# Fitting a nanobody to a bacterial DUF4258 domain

A surface that mixes hydrocarbon with charge poses a double problem: a binder must cover the nonpolar groups without stranding the charged ones or pressing like charges together. The site studied here, on a bacterial DUF4258 domain-containing protein, was such a surface, made mostly of strands bearing leucine, isoleucine and phenylalanine among acidic and basic residues. All structures and binding effects below were computed, and none has been tested experimentally.

Target sequence: MGMAEENLLTTAVSIEGGTIRLTAERWRHITERHPELSGLRDEVMQAVADPSRLLDGNAGERLAIREVEPGKVIVVAYQEGEPDGFVATAFLRLF

Starting nanobody: DVQLVESGGGLVQPGGSLRLSCAASESIDENDFTAWYRQGPGEQRELVAVIISDEETFYADSVKGRFTISRDNAKNMVYLLMSNLRPEDTAVYYCNRHFSGPWGQGTQVTVSS

A model of the two together, with the target as the first chain:
């Protein structure tokens, strides 16, 4: 796949200091699978920047969890990387 | 309601292994997220492992490298393989597809010499 899908929408700095990119292609995929996130892009990036809980995956993968109000969290899977990381997916969950 | 049933707990010595199972009562393929939690005596429930897809697994620092979450979509099962167990892993373990209830009965894991 070429570079045509890397239209950058925004970035956040993760708690590890890495720059994490959100692309238009990725945001489209996220909102198509999880329509409840339409309009919540800033909250997704805030979860990357300031999570309530962070879990580690393989090779730079991270799962950020941020309470947006009592009983509701945003969950963001993102990849740390070089030169920059990227948001892979996100969704809402009740807790 | 789809009910999740945990099993596979038991008593094991430090350094030992156990595999926990999480079985759904019905096949519901909304499997973006399944997680294992644990709650030790007098403690709050904590998230220890998450699987979002077969390729995307995530762990709390305290268990990374020792625990492996996996799933078998044909059997509607999620597993937690726990290796090199320590006394501090003693807890009731729960699986869930949300961060809130309802919670199952859980399965007790006790690590003691």
């Amino acid at each position: 796949m070429g570079m045509a899908e890397e239209n950058l929408l925004t970035t956040a700095v993760s708690i590890e200091g890495g720059t994490i990119r959100l692309t238009a292609e990725r945001w489209r995929h996220i909102t198509e699978r999880h329509p409840e996130l339409s309009g919540l892009r800033d909250e997704v990036m805030q979860a990357v920047a300031d999570p309530s809980r962070l879990l580690d995956g393989n090779a730079g993968e991270r799962l950020a969890i941020r309470e947006v109000e009592p009983g509701k969290v945003i969950v963001v899977a993102y990849q740390e990387g070089e030169p920059d990381g990227f948001v892979a997916t996100a969704f809402l969950r009740l807790f | 309601d789809v009910q999740l049933v945990e099993s596979g707990g038991g008593l094991v010595q430090p350094g030992g292994s156990l595999r926990l199972s999480c079985a759904a009562s019905e096949s519901i393929d909304e499997n973006d997220f399944t997680a294992w939690y644990r709650q030790g005596p007098g403690e709050q429930r904590e998230l220890v492992a998450v699987i979002i897809s077969d390729e995307e697994t995530f762990y709390a620092d305290s268990v990374k490298g020792r625990f492996t979450i996996s799933r078998d979509n044909a059997k509607n099962m999620v597993y937690l393989l726990m290796s090199n167990l320590r006394p501090e892993d003693t807890a009731v373990y729960y699986c869930n597809r949300h961060f809130s209830g309802p919670w199952g009965q859980g399965t007790q894991v006790t690590v003691s010499s």

Residues are numbered sequentially along each chain, without an antibody numbering scheme. Each step modified the best design so far and was compared with it.

## Step 1: Ser100→Gly

Replacing Ser100 in the binder's CDR3 loop improved predicted binding. Serine had rested against target Phe95, whereas glycine only grazed Leu94 and Phe95. Reduced contact does not explain the gain, though glycine may have let the backbone settle more comfortably. The substitution was kept.

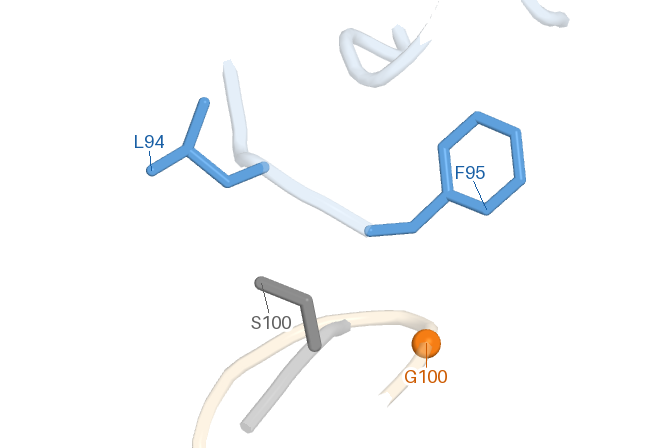
Ser100→Gly near target Leu94 and Phe95, with the old side chain in gray, the new in orange and target residues in blue. The close-ups each come from a single predicted structure, whose polar contacts are dashed; the text follows the consensus of the predictions, so the two can differ.

## Step 2: Ile52→Asn

With Ile52→Asn in CDR2, the modelled interaction got weaker. Isoleucine had lain against target Phe91, but asparagine found no lasting partner. The binder shifted, and its Phe99 left target Phe95. The polar amide may have fitted poorly in these nonpolar surroundings, and it was discarded.

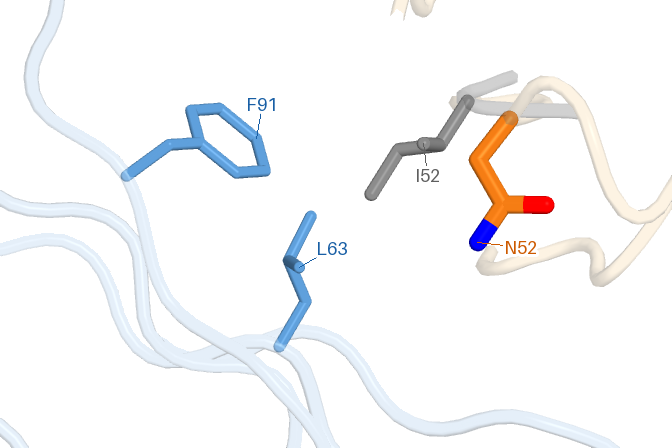
Ile52→Asn beside target Leu63 and Phe91.

## Step 3: Tyr59→Glu

Tyr59→Glu in CDR2 greatly reduced predicted binding. Tyrosine had formed a main-chain hydrogen bond with target Asp56, and the variant could not be placed reliably. Glutamate could in principle make the same bond, so repulsion from Asp56, already close to binder Asp61, is a plausible cause. Tyrosine stayed.

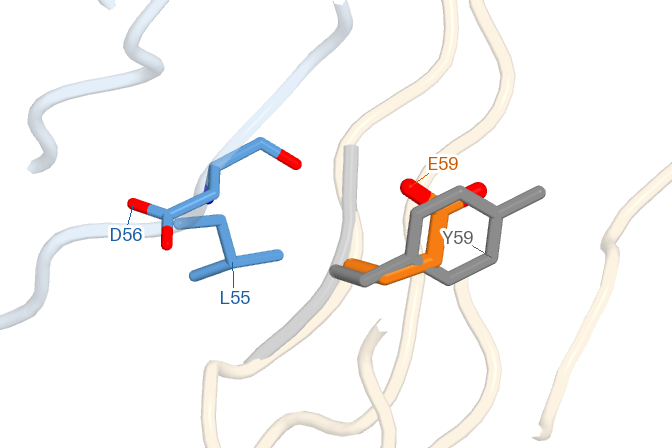
Tyr59→Glu near target Leu55 and Asp56, with the variant laid onto the earlier pose.

## Step 4: Ile52→Ser + Tyr59→Ile + His98→Phe + Gly100→Val

Together, these CDR2 and CDR3 substitutions made the modelled interaction much weaker. The original residues had supplied the contact with target Phe91, the bond to Asp56 and light touches on Leu94 and Phe95. No dependable binding arrangement emerged, no single substitution could be blamed, and the set was dropped.

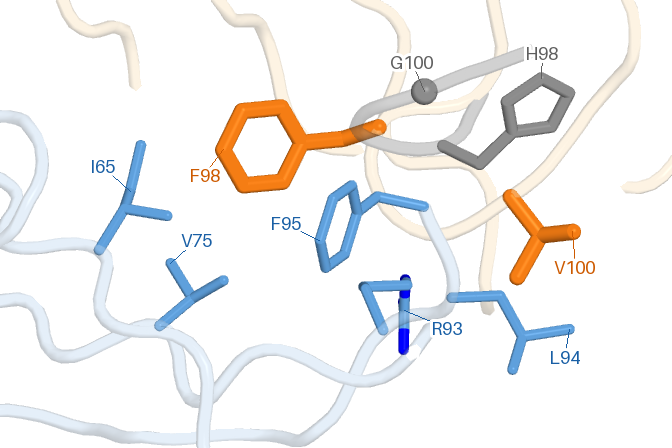
His98→Phe and Gly100→Val near target Arg93, Leu94 and Phe95, with the variant laid onto the earlier pose.

## Step 5: Asn31→Asp + Glu56→Arg

Predicted binding improved greatly with this pair. In CDR1, residue 31 traded a hydrogen bond to target Arg33 for a faint contact with Arg93. In CDR2, Glu56 had lacked a steady partner, while arginine formed a salt bridge with target Glu61. Reversing the charge near that acid probably helped, although the two contributions were not separated. Both were carried forward.

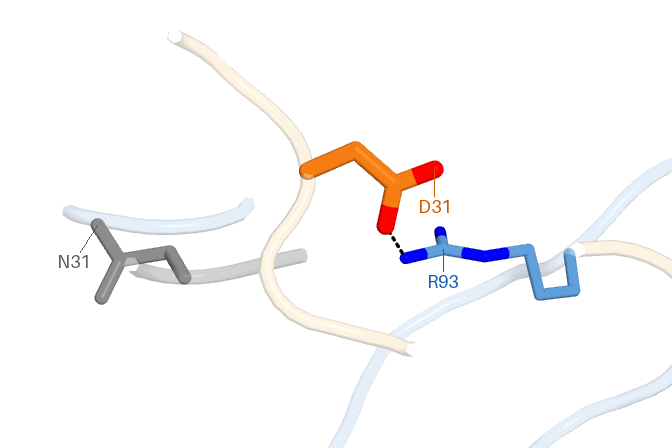
Asn31→Asp near target Arg93, with the old binder laid onto the new pose.

## Step 6: Phe33→Trp

Phe33→Trp in CDR1 left predicted binding essentially unchanged. The larger ring kept target Phe91 and Arg93 and also reached Ile65 and Val75, while polar contacts appeared elsewhere. However, binder Val50 lost target Leu55, and binder Phe99 lost Val75. Gains and losses seemingly cancelled, and phenylalanine remained.

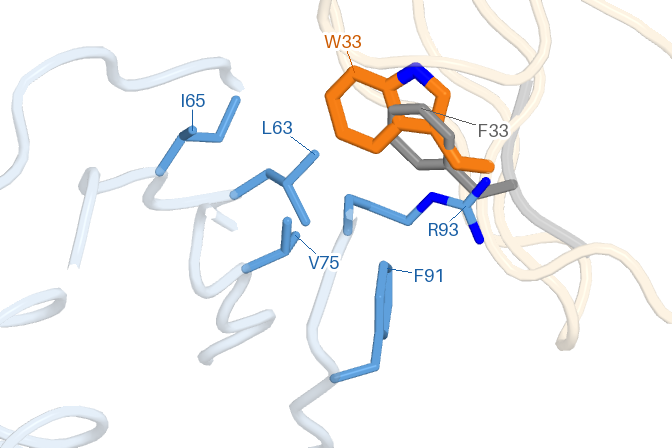
Phe33→Trp among target Ile65, Val75, Phe91 and Arg93.

## Step 7: Gly101→Leu

The modelled interaction was about as strong after Gly101→Leu in CDR3. Glycine had made no regular contact, and leucine merely brushed target Phe95, presumably burying too little surface to matter. It was not adopted.

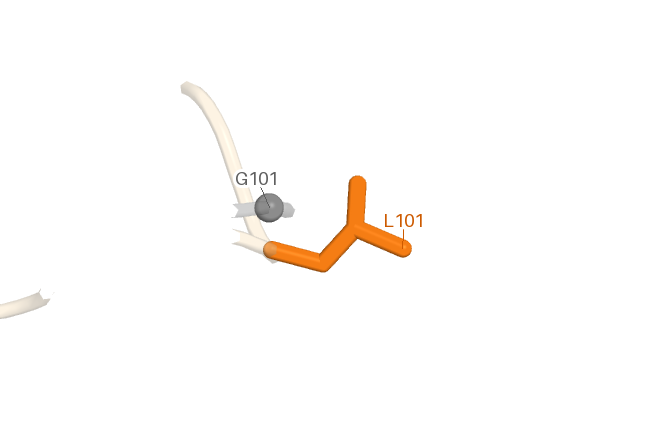
Gly101→Leu, with no target residue close enough to be drawn.

## Step 8: Ile52→Ser

Introduced alone, Ile52→Ser strengthened the modelled interaction. Like asparagine earlier, serine gave up target Phe91, so losing that contact was not necessarily costly. Binder Phe33 now met target Leu63, framework Leu47 reached target Ile65, and framework Lys64 formed a salt bridge with target Asp56, while some other contacts lapsed. The smaller serine may have allowed a better seating than asparagine, though the two were tried in different backgrounds. Serine was retained.

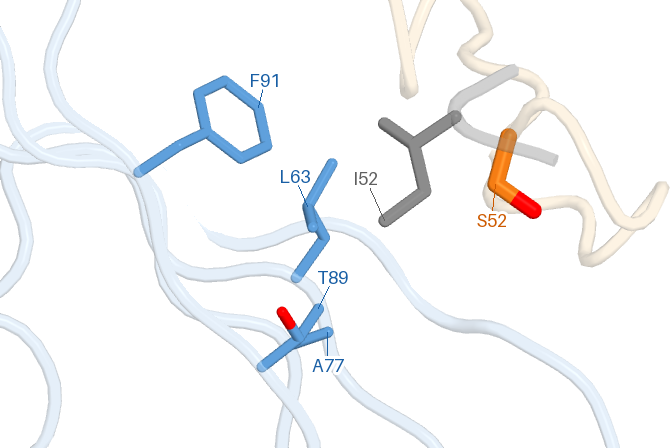
Ile52→Ser near target Leu63, Ala77, Thr89 and Phe91.

## Step 9: Phe58→Val

Predicted binding fell sharply with Phe58→Val in CDR2. The ring had spread across target Leu55, Asp56, Gly57, Glu61, Arg62 and Leu63. Valine still reached most of these but missed Gly57, and binder Leu47 and Val50 lost hydrophobic contacts. A short, branched side chain apparently could not replace the broad, flat ring, which was kept.

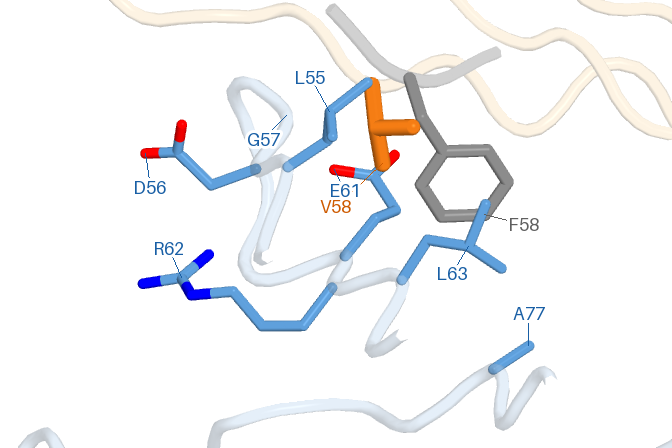
Phe58→Val against target Leu55, Gly57, Arg62 and Leu63.

## Step 10: Arg56→Tyr

Arg56→Tyr reduced predicted binding. Tyrosine leaned against target Glu61 but could not reproduce the salt bridge, suggesting that charge mattered here more than contact alone. Arginine stayed in place.

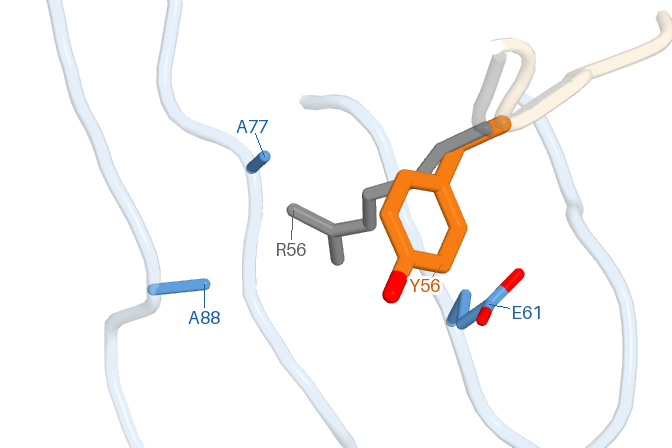
Arg56→Tyr beside target Glu61.

## Step 11: Phe33→Trp + Glu55→Gly + Thr57→Pro + Phe58→Tyr

The modelled interaction grew stronger with this combination. Trp33 added target Thr89 to the existing contacts with Leu63 and Phe91, and binder Asp31 gained a backbone hydrogen bond with target Arg93. In CDR2, Tyr58 covered the same patch as phenylalanine, Pro57 remained as marginal a contact as threonine, and residue 55 still had no stable partner. Glycine and proline may have reshaped the loop, but no one substitution could be credited. All were carried forward.

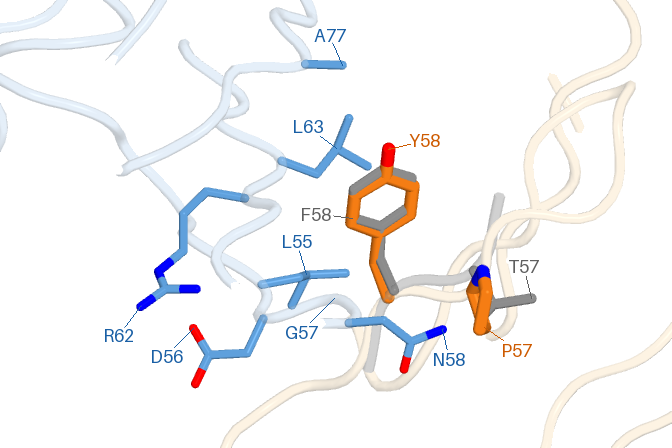
Phe58→Tyr and Thr57→Pro near target Leu55, Asp56, Gly57 and Asn58.

## Step 12: Tyr59→Met

Tyr59→Met made no appreciable difference to predicted binding. The hydrogen bond with target Asp56 survived, as suits a bond between backbones that needs no aromatic ring. The best design so far kept tyrosine.

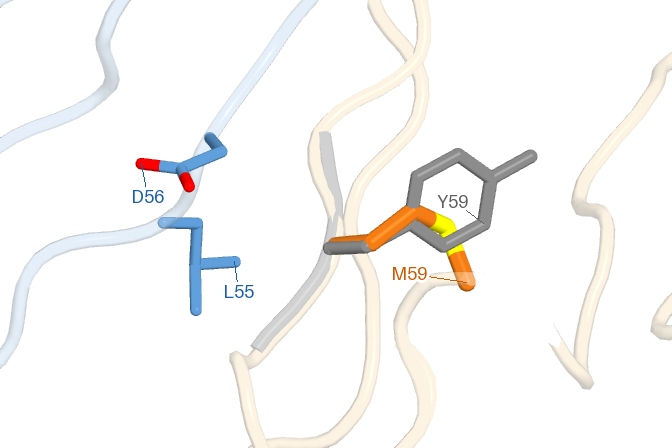
Tyr59→Met near target Leu55 and Asp56.

## Step 13: Glu30→Asp + Tyr58→Phe

Under this pair, the modelled interaction held roughly steady. Shortening Glu30 in CDR1 turned its salt bridge with target Arg33 into a glancing contact. Phenylalanine covered the same residues as tyrosine, and binder Arg56 added contact with target Glu61. Unless opposing effects cancelled, neither that bridge nor the tyrosine hydroxyl contributed much. Neither substitution was kept.

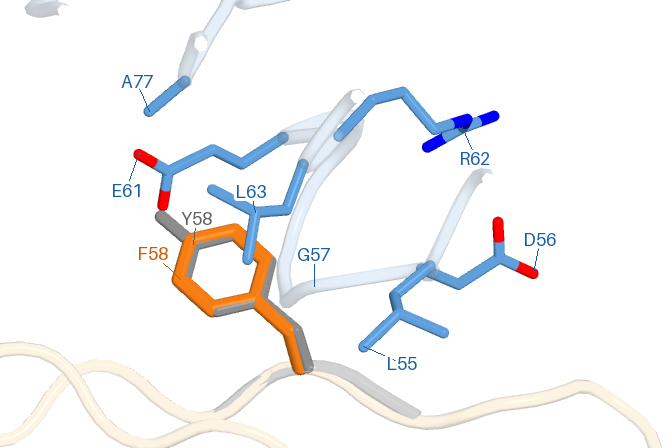
Tyr58→Phe against target Leu55, Gly57, Glu61 and Leu63.

## Step 14: Tyr58→Arg

Tyr58→Arg severely reduced predicted binding. In place of the ring's broad contact, the models offered no trustworthy arrangement. A flexible, charged side chain was probably ill suited to target Leu55 and Leu63, especially beside target Arg62. It was rejected.

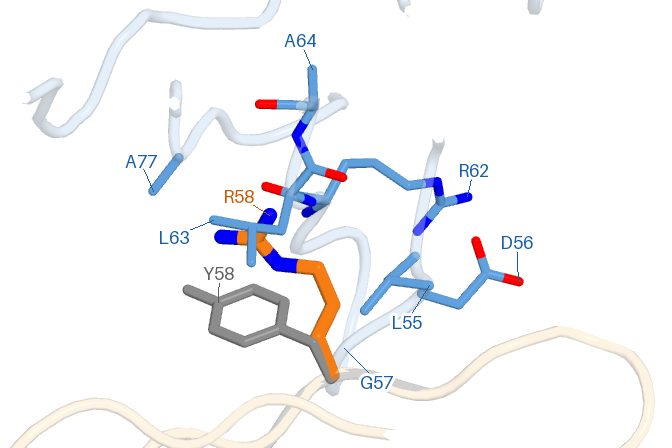
Tyr58→Arg near target Leu55, Arg62 and Leu63, with the variant laid onto the earlier pose.

## Step 15: Tyr58→Val + Arg97→Ser

This pairing left the modelled interaction far weaker. Valine again missed target Gly57, and CDR3 residue 97 lost its backbone hydrogen bond with target Arg93. Binder Asp31, Trp33 and Arg56 also lost their links to target Arg93, Thr89 and Glu61, respectively. Step 9 suggested that valine could account for much of the decline, leaving serine's share unknown. Both were discarded.

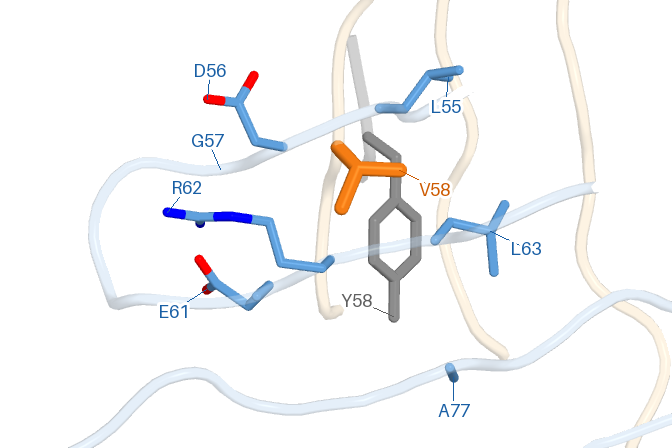
Tyr58→Val against target Leu55, Gly57, Glu61 and Leu63.

## Step 16: Tyr59→Asn

Predicted binding was effectively unaffected by Tyr59→Asn. The neutral amide preserved the main-chain bond to target Asp56, consistent with charge having been glutamate's difficulty. Tyrosine was left in place.

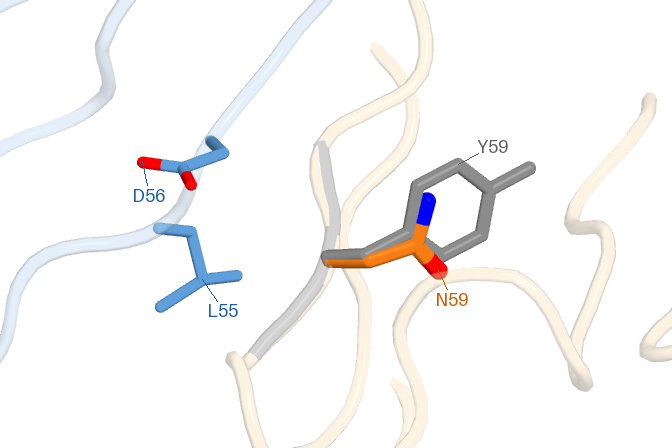
Tyr59→Asn near target Leu55 and Asp56.

## Step 17: Asp31→Leu

Asp31→Leu neither strengthened nor weakened the modelled interaction appreciably. Leucine gave up a salt bridge with target Arg33 and the backbone bond with Arg93, and binder Glu30 also lost Arg33. A new salt bridge from binder Asp32 to target Arg93 may have compensated. Aspartate was retained.

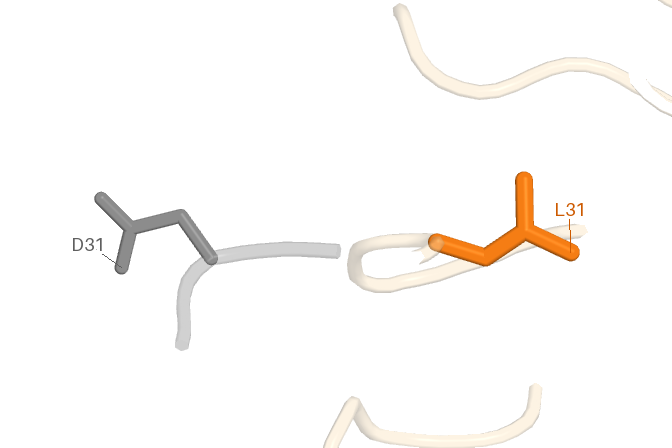
Asp31→Leu, with the old binder laid onto the new pose and no target residue close enough to be drawn.

## The resulting design

The best design overall came from step 11 and carried Asn31→Asp + Phe33→Trp + Ile52→Ser + Glu55→Gly + Glu56→Arg + Thr57→Pro + Phe58→Tyr + Ser100→Gly. Its interface was modelled with confidence, and predicted binding was greatly improved over the start.

Final nanobody: DVQLVESGGGLVQPGGSLRLSCAASESIDEDDWTAWYRQGPGEQRELVAVISSDGRPYYADSVKGRFTISRDNAKNMVYLLMSNLRPEDTAVYYCNRHFGGPWGQGTQVTVSS

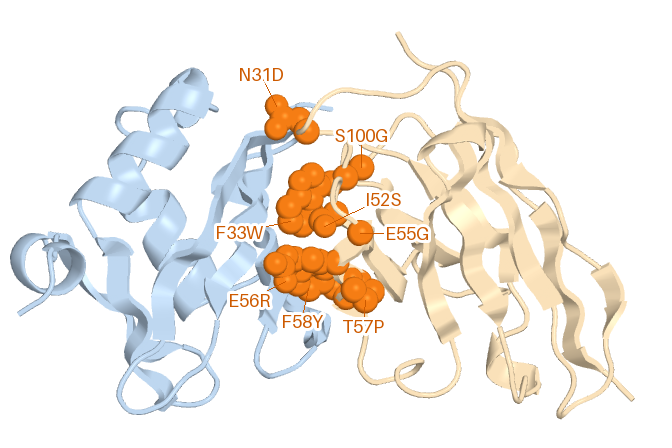
The final complex, with the target in pale blue, the binder in pale orange and side chains that differ from the start as orange spheres.

## What this target wants from a binder

The predictions favored an aromatic ring, phenylalanine or tyrosine, at binder position 58, covering target Leu55, Gly57 and Leu63. Hydrophobic support came from binder Leu47, Val50, Phe99 and an aromatic residue at 33, which together met target Leu55, Leu63, Ile65, Val75 and Phe91. Arginine was preferred at binder position 56, opposite target Glu61, as were the small serine at 52 and glycine at 100.

Binder position 59 bonded to target Asp56 through its backbone and accepted neutral tyrosine, methionine or asparagine. The CDR1 acids paired with target arginines, but their individual salt bridges appeared dispensable. The substitutions to avoid, by these predictions, were valine or arginine at binder position 58, glutamate at 59, tyrosine at 56 and asparagine at 52.